# Substitutions in a nanobody against DsrE

Our target is the putative sulfurtransferase DsrE: MAKLGILLTLGPFQFENWETASNVANAALDKGHEVQMFFYLDGVYNPIKCQTFPDWSVLPKDRFAELVKKGANIIACGVCVNARGLEKGKDYIDGVTVGGLPDFAQIMSEVDSLVTL

Our starting nanobody, numbered sequentially along its chain, is: QVQLQESGGGLVQPGSSLRLSCAASGFTFSDYTMHWVRQAPGKGPEWVSIIFPYPGIINYATSVKGRFSISRDNPSKTLYLQMNSLRPEDSAVYYCARPAGIFIVRIKGGDFAYRGQGTQVTVSS

Every structure and every effect on binding here is computed, not measured.

## Ile107Lys

We begin in the nanobody's CDR3, where Ile107 lies against the target's Asp112 and Ser113 and shares a backbone hydrogen bond with Asp112. Carrying Ile107Lys, the binder forms a predicted interaction that roughly matches the original. The lysine loses that bond and only grazes both residues, while binder Lys108 gains a salt bridge to Asp112, perhaps in compensation. The starting design remains the running best.

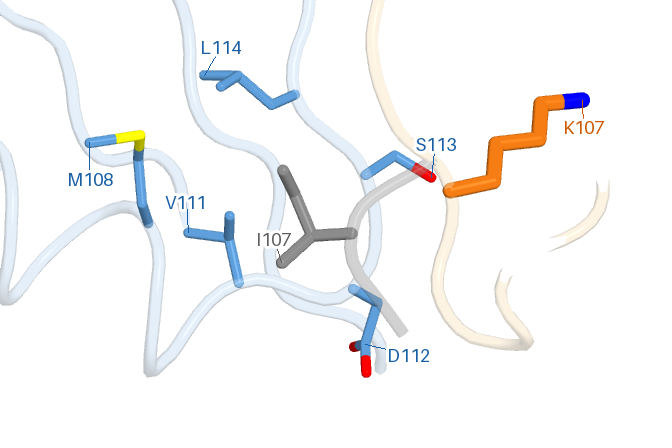
Ile107Lys, with the old side chain gray, the new one orange, and target residues including Asp112 and Ser113 blue. The close-ups each come from a single predicted structure, whose polar contacts are dashed; the text goes by what most predictions agree on, which may be fewer bonds.

## Ile57Thr

Over in CDR2, Ile57 rests against the target's Tyr40 and Phe104. Ile57Thr appears detrimental to predicted binding, so we leave it behind. The mutant cannot be placed reliably, but a smaller, polar side chain plausibly covers those aromatic rings less well.

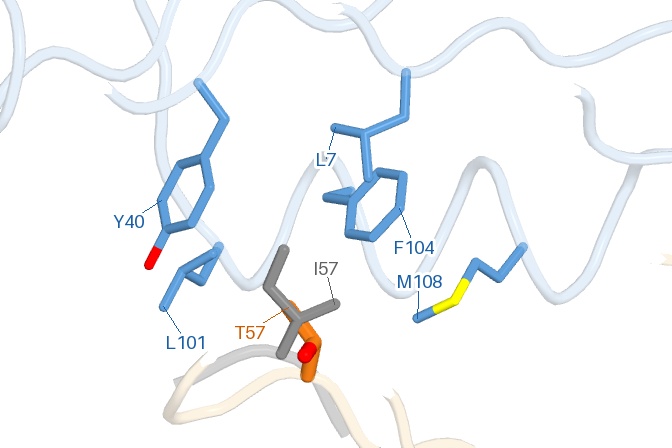
Ile57Thr near the target's Tyr40 and Phe104.

## Phe103Leu and Val105Phe

The binder's Phe103 and Val105 pair, backbone to backbone, with the target's Thr116 and Leu114. Here is the call for Phe103Leu with Val105Phe: predicted binding is down, and neither is kept. The new side chains may disturb the strand pairing, though we have no dependable structure to check.

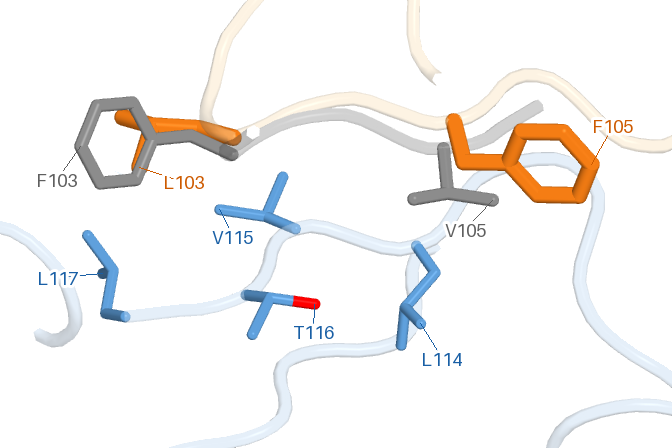
Phe103Leu and Val105Phe along target residues Leu114 to Leu117.

## Ile50Phe

The binder's Ile50 touches the target's Met108. If Ile50Phe is applied, binding is expected to go down sharply, so isoleucine stays. No trustworthy pose emerges; a rigid ring may simply be too bulky here.

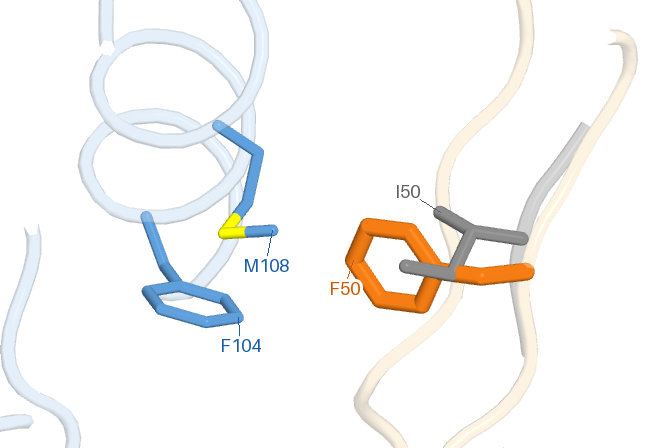
Ile50Phe beside the target's Phe104 and Met108.

## Phe52Leu and Lys108Ser

The binder's Phe52 sits among the target's Leu7, Phe104, Met108, Leu114 and Thr116. Binder Lys108 touches the target's Val111 and Asp112 and hydrogen-bonds to its backbone at Glu110 and Asp112. Phe52Leu with Lys108Ser renders the binder far less potent in predicted binding, and we drop the pair. With two changes and an uncertain pose, we cannot assign the loss to either.

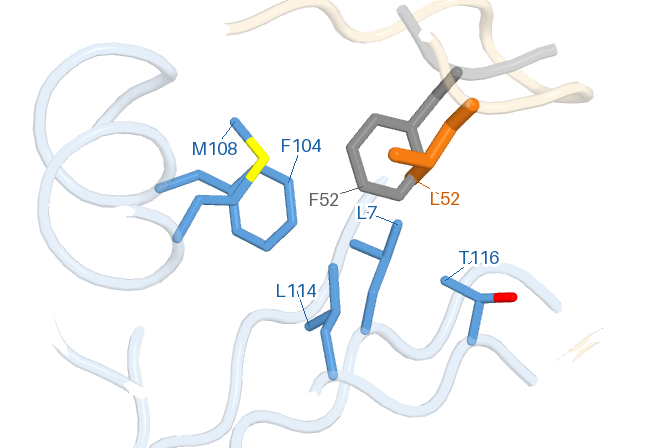
Phe52Leu among the target's Leu7, Phe104, Met108, Leu114 and Thr116.

## Phe52Gly

Now Phe52Gly alone removes the ring from that largely hydrophobic patch. Carrying it, the binder forms a weaker predicted interaction than the running best, which stands. The mutant's contacts are unresolved, but glycine probably leaves a gap and loosens the loop.

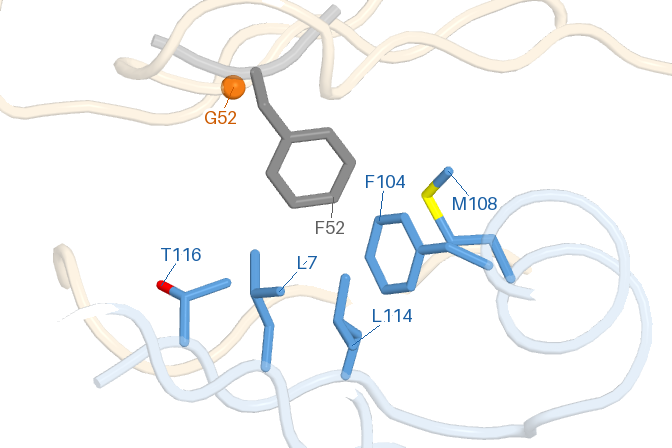
Phe52Gly facing the target's Leu7, Phe104 and Met108.

## Val105Glu and Lys108Tyr

The binder's Val105 pairs with the target's Leu114, while binder Lys108 holds the stretch from Glu110 to Asp112. Val105Glu with Lys108Tyr appears highly detrimental to predicted binding and is discarded. Without a reliable complex we can only infer why: the pair puts a negative charge near a hydrophobic residue and removes a positive one near acidic residues.

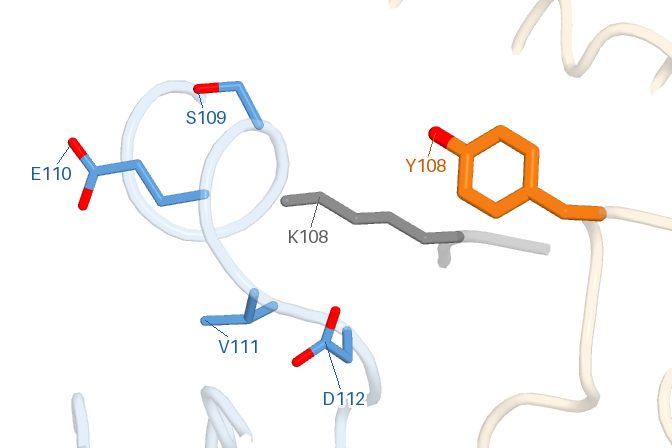
Lys108Tyr, laid onto the earlier design's pose, beside target residues Ser109 to Asp112.

## Val105Ile and Ile107Pro

The binder's Val105 and Ile107 bond to the target's backbone at Leu114 and Asp112. Here is the call for Val105Ile with Ile107Pro: computed binding is down, and the running best is unchanged. The pose is uncertain. Proline lacks an amide hydrogen and could interrupt the pairing, although this mutant does not isolate it.

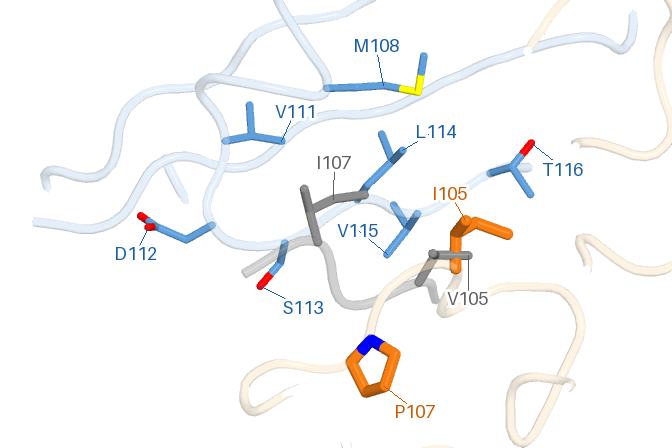
Val105Ile and Ile107Pro along target residues Val111 to Thr116.

## Ile57Leu

Back to the binder's Ile57, against the target's Tyr40 and Phe104. If Ile57Leu is applied, binding is predicted to go up. Leucine keeps both contacts and also reaches the target's Leu7, so the same hydrophobic volume, branched farther out, seems to fit better. This mutant becomes the running best.

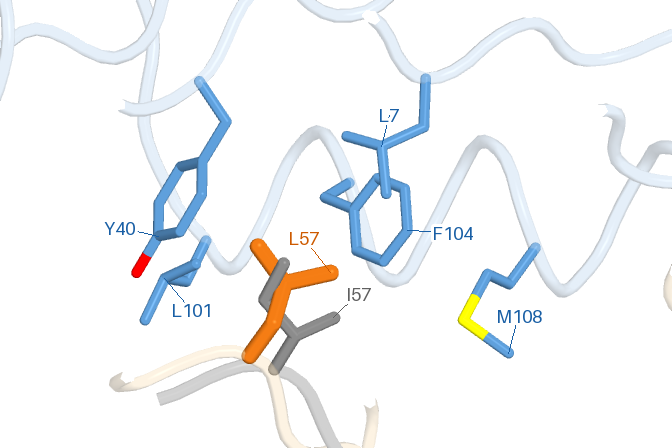
Ile57Leu with the target's Leu7, Tyr40 and Phe104.

## Tyr54Gln and Val105Tyr

The binder's Tyr54 meets the target's Leu7, Thr9 and Leu41, and binder Val105 pairs with Leu114. Tyr54Gln with Val105Tyr leaves the binder about as potent in predicted binding, and is not carried forward. On the target, glutamine trades Leu7 for Tyr40, while the new tyrosine keeps the backbone bond and leans on Leu114 and Thr116. The changes may offset each other, or both may matter little.

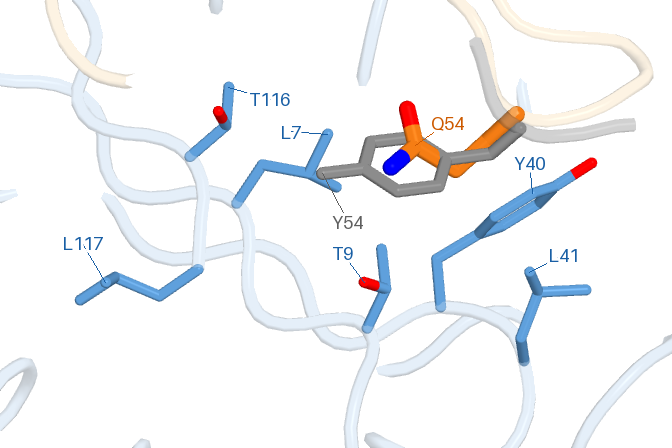
Tyr54Gln near the target's Leu7, Thr9, Tyr40 and Leu41.

## Val105Ile and Ile107Leu

In the running best, Val105 still pairs with the target's Leu114, but Ile107 only brushes its Asp112 and Ser113. Carrying Val105Ile and Ile107Leu, the binder forms a stronger predicted interaction, and we keep both.

Ile105 retains its backbone bond. Leu107 bonds to the backbone of the target's Asp112 and nestles against its Met108 and Leu114, while binder Tyr54 picks up the target's Tyr40. Added hydrophobic contact is a likely reason, though the credit belongs to the pair.

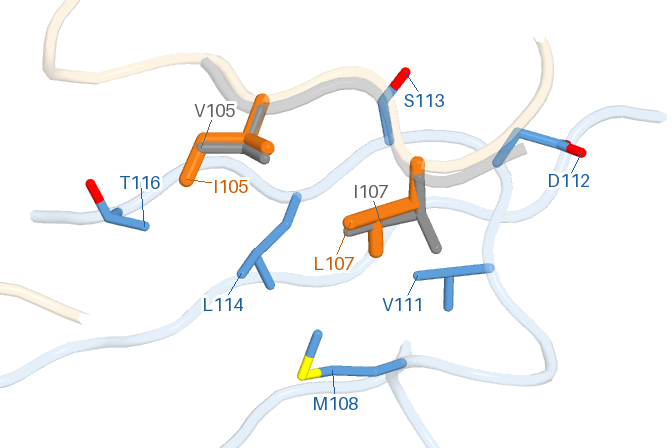
Val105Ile and Ile107Leu with the target's Met108, Asp112 and Leu114.

## Ile50Pro and Phe52Tyr

The binder's Ile50 now just skims the target's Met108, while Phe52 still occupies the patch around the target's Phe104. Ile50Pro with Phe52Tyr appears severely detrimental to modelled binding, so neither stays. No convincing pose results. Proline could distort the binder's strand, and the tyrosine hydroxyl could be costly to bury.

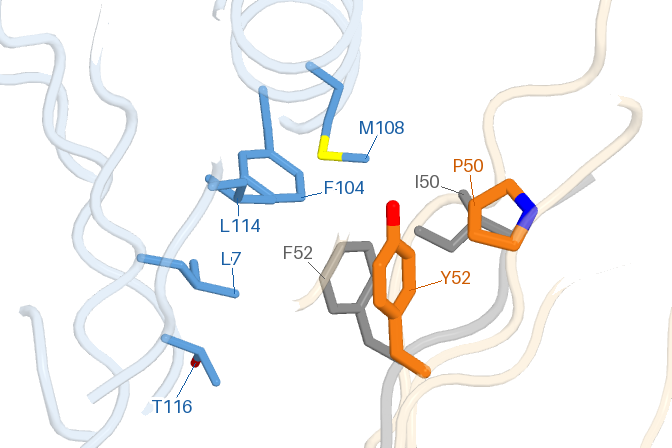
Ile50Pro and Phe52Tyr near the target's Leu7, Phe104 and Met108.

## Phe52Tyr and Ile102Leu

The same substitution at Phe52 now accompanies one at the binder's Ile102, whose backbone bonds to the target's Thr116. Here is the call for Phe52Tyr with Ile102Leu: predicted binding is far down, and we drop the pair. The geometry is again unresolved. Two losses sharing Tyr52 cast suspicion on its hydroxyl, without isolating it.

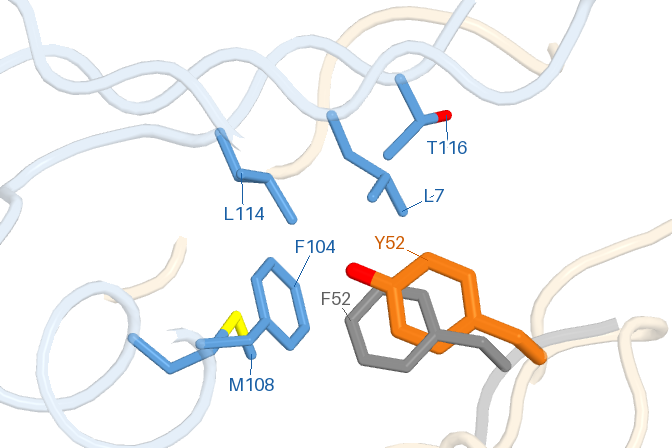
Phe52Tyr among the target's Phe104, Met108, Leu114 and Thr116.

## Ile58Thr

Ile58, in CDR2, makes no lasting contact with the target. If Ile58Thr is applied, binding is expected to stay about flat. Threonine finds no steady partner either, which probably explains the indifference. We retain isoleucine.

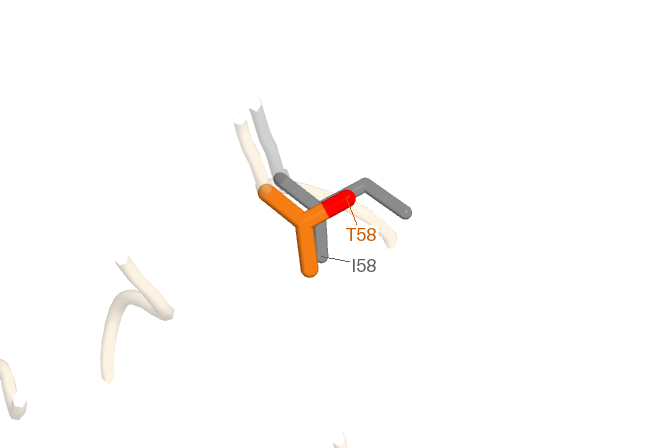
Ile58Thr, with no target residue close enough to draw.

## Tyr54Asp and Phe103Thr

The binder's Tyr54 now spans the target's Leu7, Thr9, Tyr40 and Leu41, and binder Phe103 pairs with Thr116. Tyr54Asp with Phe103Thr renders the binder much less potent in computed binding, and is set aside. We have no reliable pose, but exchanging two aromatic rings for small charged or polar groups may cost too much packing.

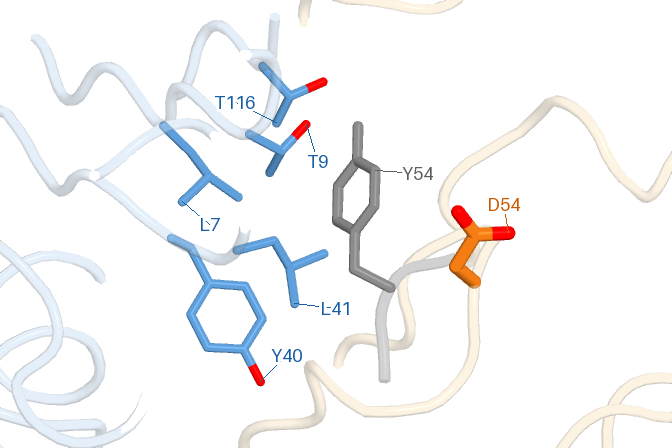
Tyr54Asp beside the target's Leu7, Thr9, Tyr40 and Leu41.

## Phe52Leu and Phe103Tyr

The binder's Phe52 still contacts the target's Leu7, Phe104, Met108, Leu114 and Thr116, and binder Phe103 bonds to that threonine's backbone. Carrying Phe52Leu and Phe103Tyr, the binder forms a far stronger predicted interaction and becomes the running best.

Leu52 touches only the target's Phe104, and Tyr103 keeps the backbone bond. Elsewhere, binder Asn59 gains hydrogen bonds to the target's Ser109 and the backbone of its Ala105. Binder Ile105 settles against the target's Leu114, while Tyr54 loses the target's Leu41.

Contacts at the substituted positions do not explain the gain; perhaps the neighbouring loops seat better. Recall that Phe52Leu fared badly alongside Lys108Ser in the starting design, so context seems to matter.

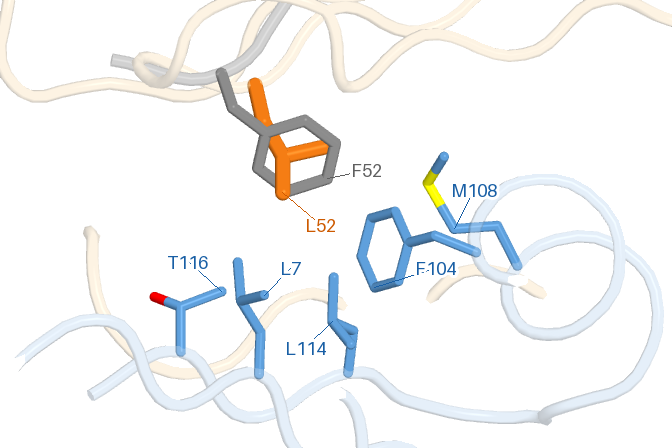
Phe52Leu with the target's Leu7, Phe104, Met108, Leu114 and Thr116.

## Leu57Phe and Tyr103Ser

The binder's Leu57 lies against the target's Leu7, Tyr40 and Phe104, and binder Tyr103 pairs with Thr116. Leu57Phe with Tyr103Ser appears strongly detrimental to predicted binding and is not kept.

Both positions retain their contacts; Phe57 even adds the target's Leu101, and Ser103 presses against Thr116. But the pose shifts. Binder Trp47 meets the target's Phe104 and Met108, and binder Ile50 moves from Met108 to Phe104. The binder's Leu52 and Tyr54 lose the target's Phe104 and Leu7, respectively. The local gains may come at the expense of the overall fit.

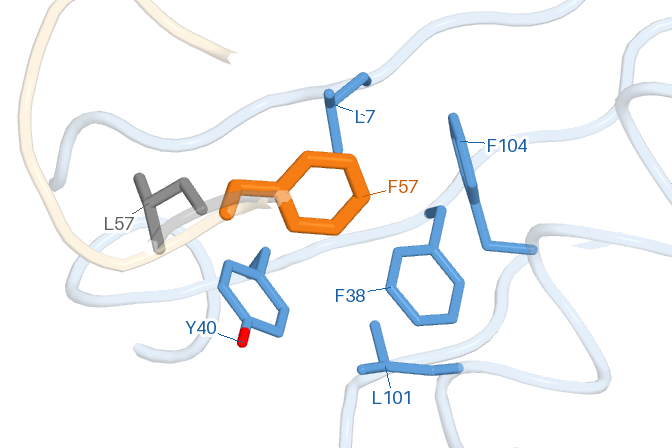
Leu57Phe, with the old binder laid onto the new pose, near the target's Leu7, Tyr40, Leu101 and Phe104.

## Ile102Pro and Gly110Leu

In CDR3, Ile102 bonds through its backbone to the target's Thr116, while Gly110 has no persistent target contact. Here is the call for Ile102Pro with Gly110Leu: predicted binding is essentially flat, and the running best stands. Proline preserves the bond and Leu110 stays uninvolved, suggesting that these side chains contribute little.

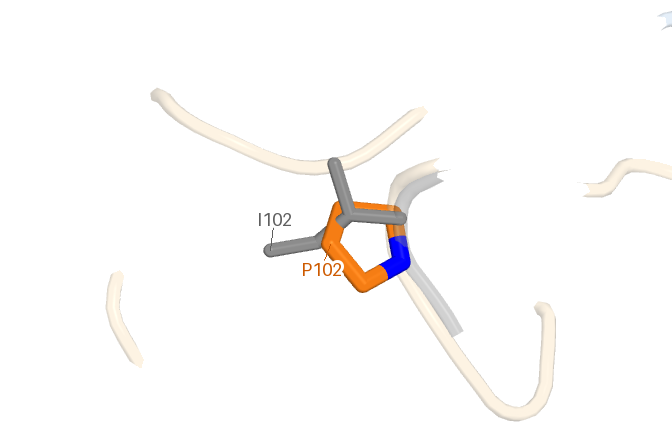
Ile102Pro, with no target residue near enough to be shown.

## What DsrE wants from a binder

The overall best carries Phe52Leu, Ile57Leu, Phe103Tyr, Val105Ile and Ile107Leu. Its interface is modelled with confidence, and its predicted binding is far better than at the start.

Its sequence is: QVQLQESGGGLVQPGSSLRLSCAASGFTFSDYTMHWVRQAPGKGPEWVSIILPYPGLINYATSVKGRFSISRDNPSKTLYLQMNSLRPEDSAVYYCARPAGIYIIRLKGGDFAYRGQGTQVTVSS

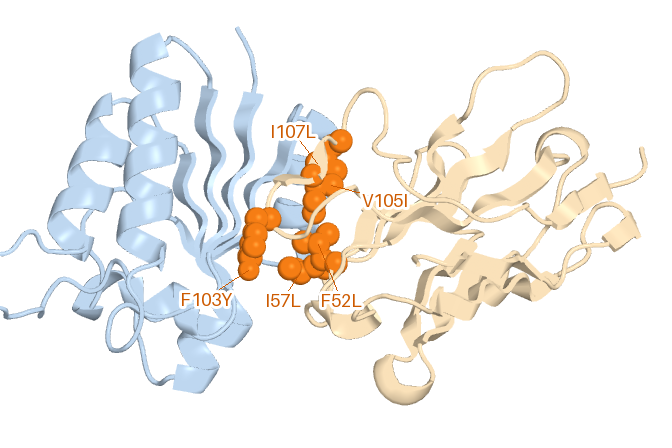
The final complex, with the target pale blue, the binder pale orange, and side chains that differ from the start as orange spheres.

The predictions favor a CDR2 that covers the target's Leu7, Tyr40, Phe104 and Met108 with well-fitted hydrophobic side chains: isoleucine at 50, tyrosine at 54, leucine at 57, and leucine at 52 when accompanied by Tyr103. Hydrogen bonds flank that patch, from the backbone of binder Pro55 to the target's Tyr40, and from binder Asn59 to the target's Ala105 and Ser109.

In CDR3, they favor backbone pairing with the target's Asp112, Leu114 and Thr116, supported by an aromatic residue at 103, isoleucine at 105, leucine at 107 and lysine at 108. Binder positions 58, 102 and 110 look tolerant.

They disfavor phenylalanine at binder position 50, glycine at 52 and threonine at 57. More tentatively, because these come only in pairs, they argue against proline at 50 or 107, tyrosine at 52, phenylalanine at 57, acidic residues at 54 or 105, and losing the ring at 103 or the lysine at 108.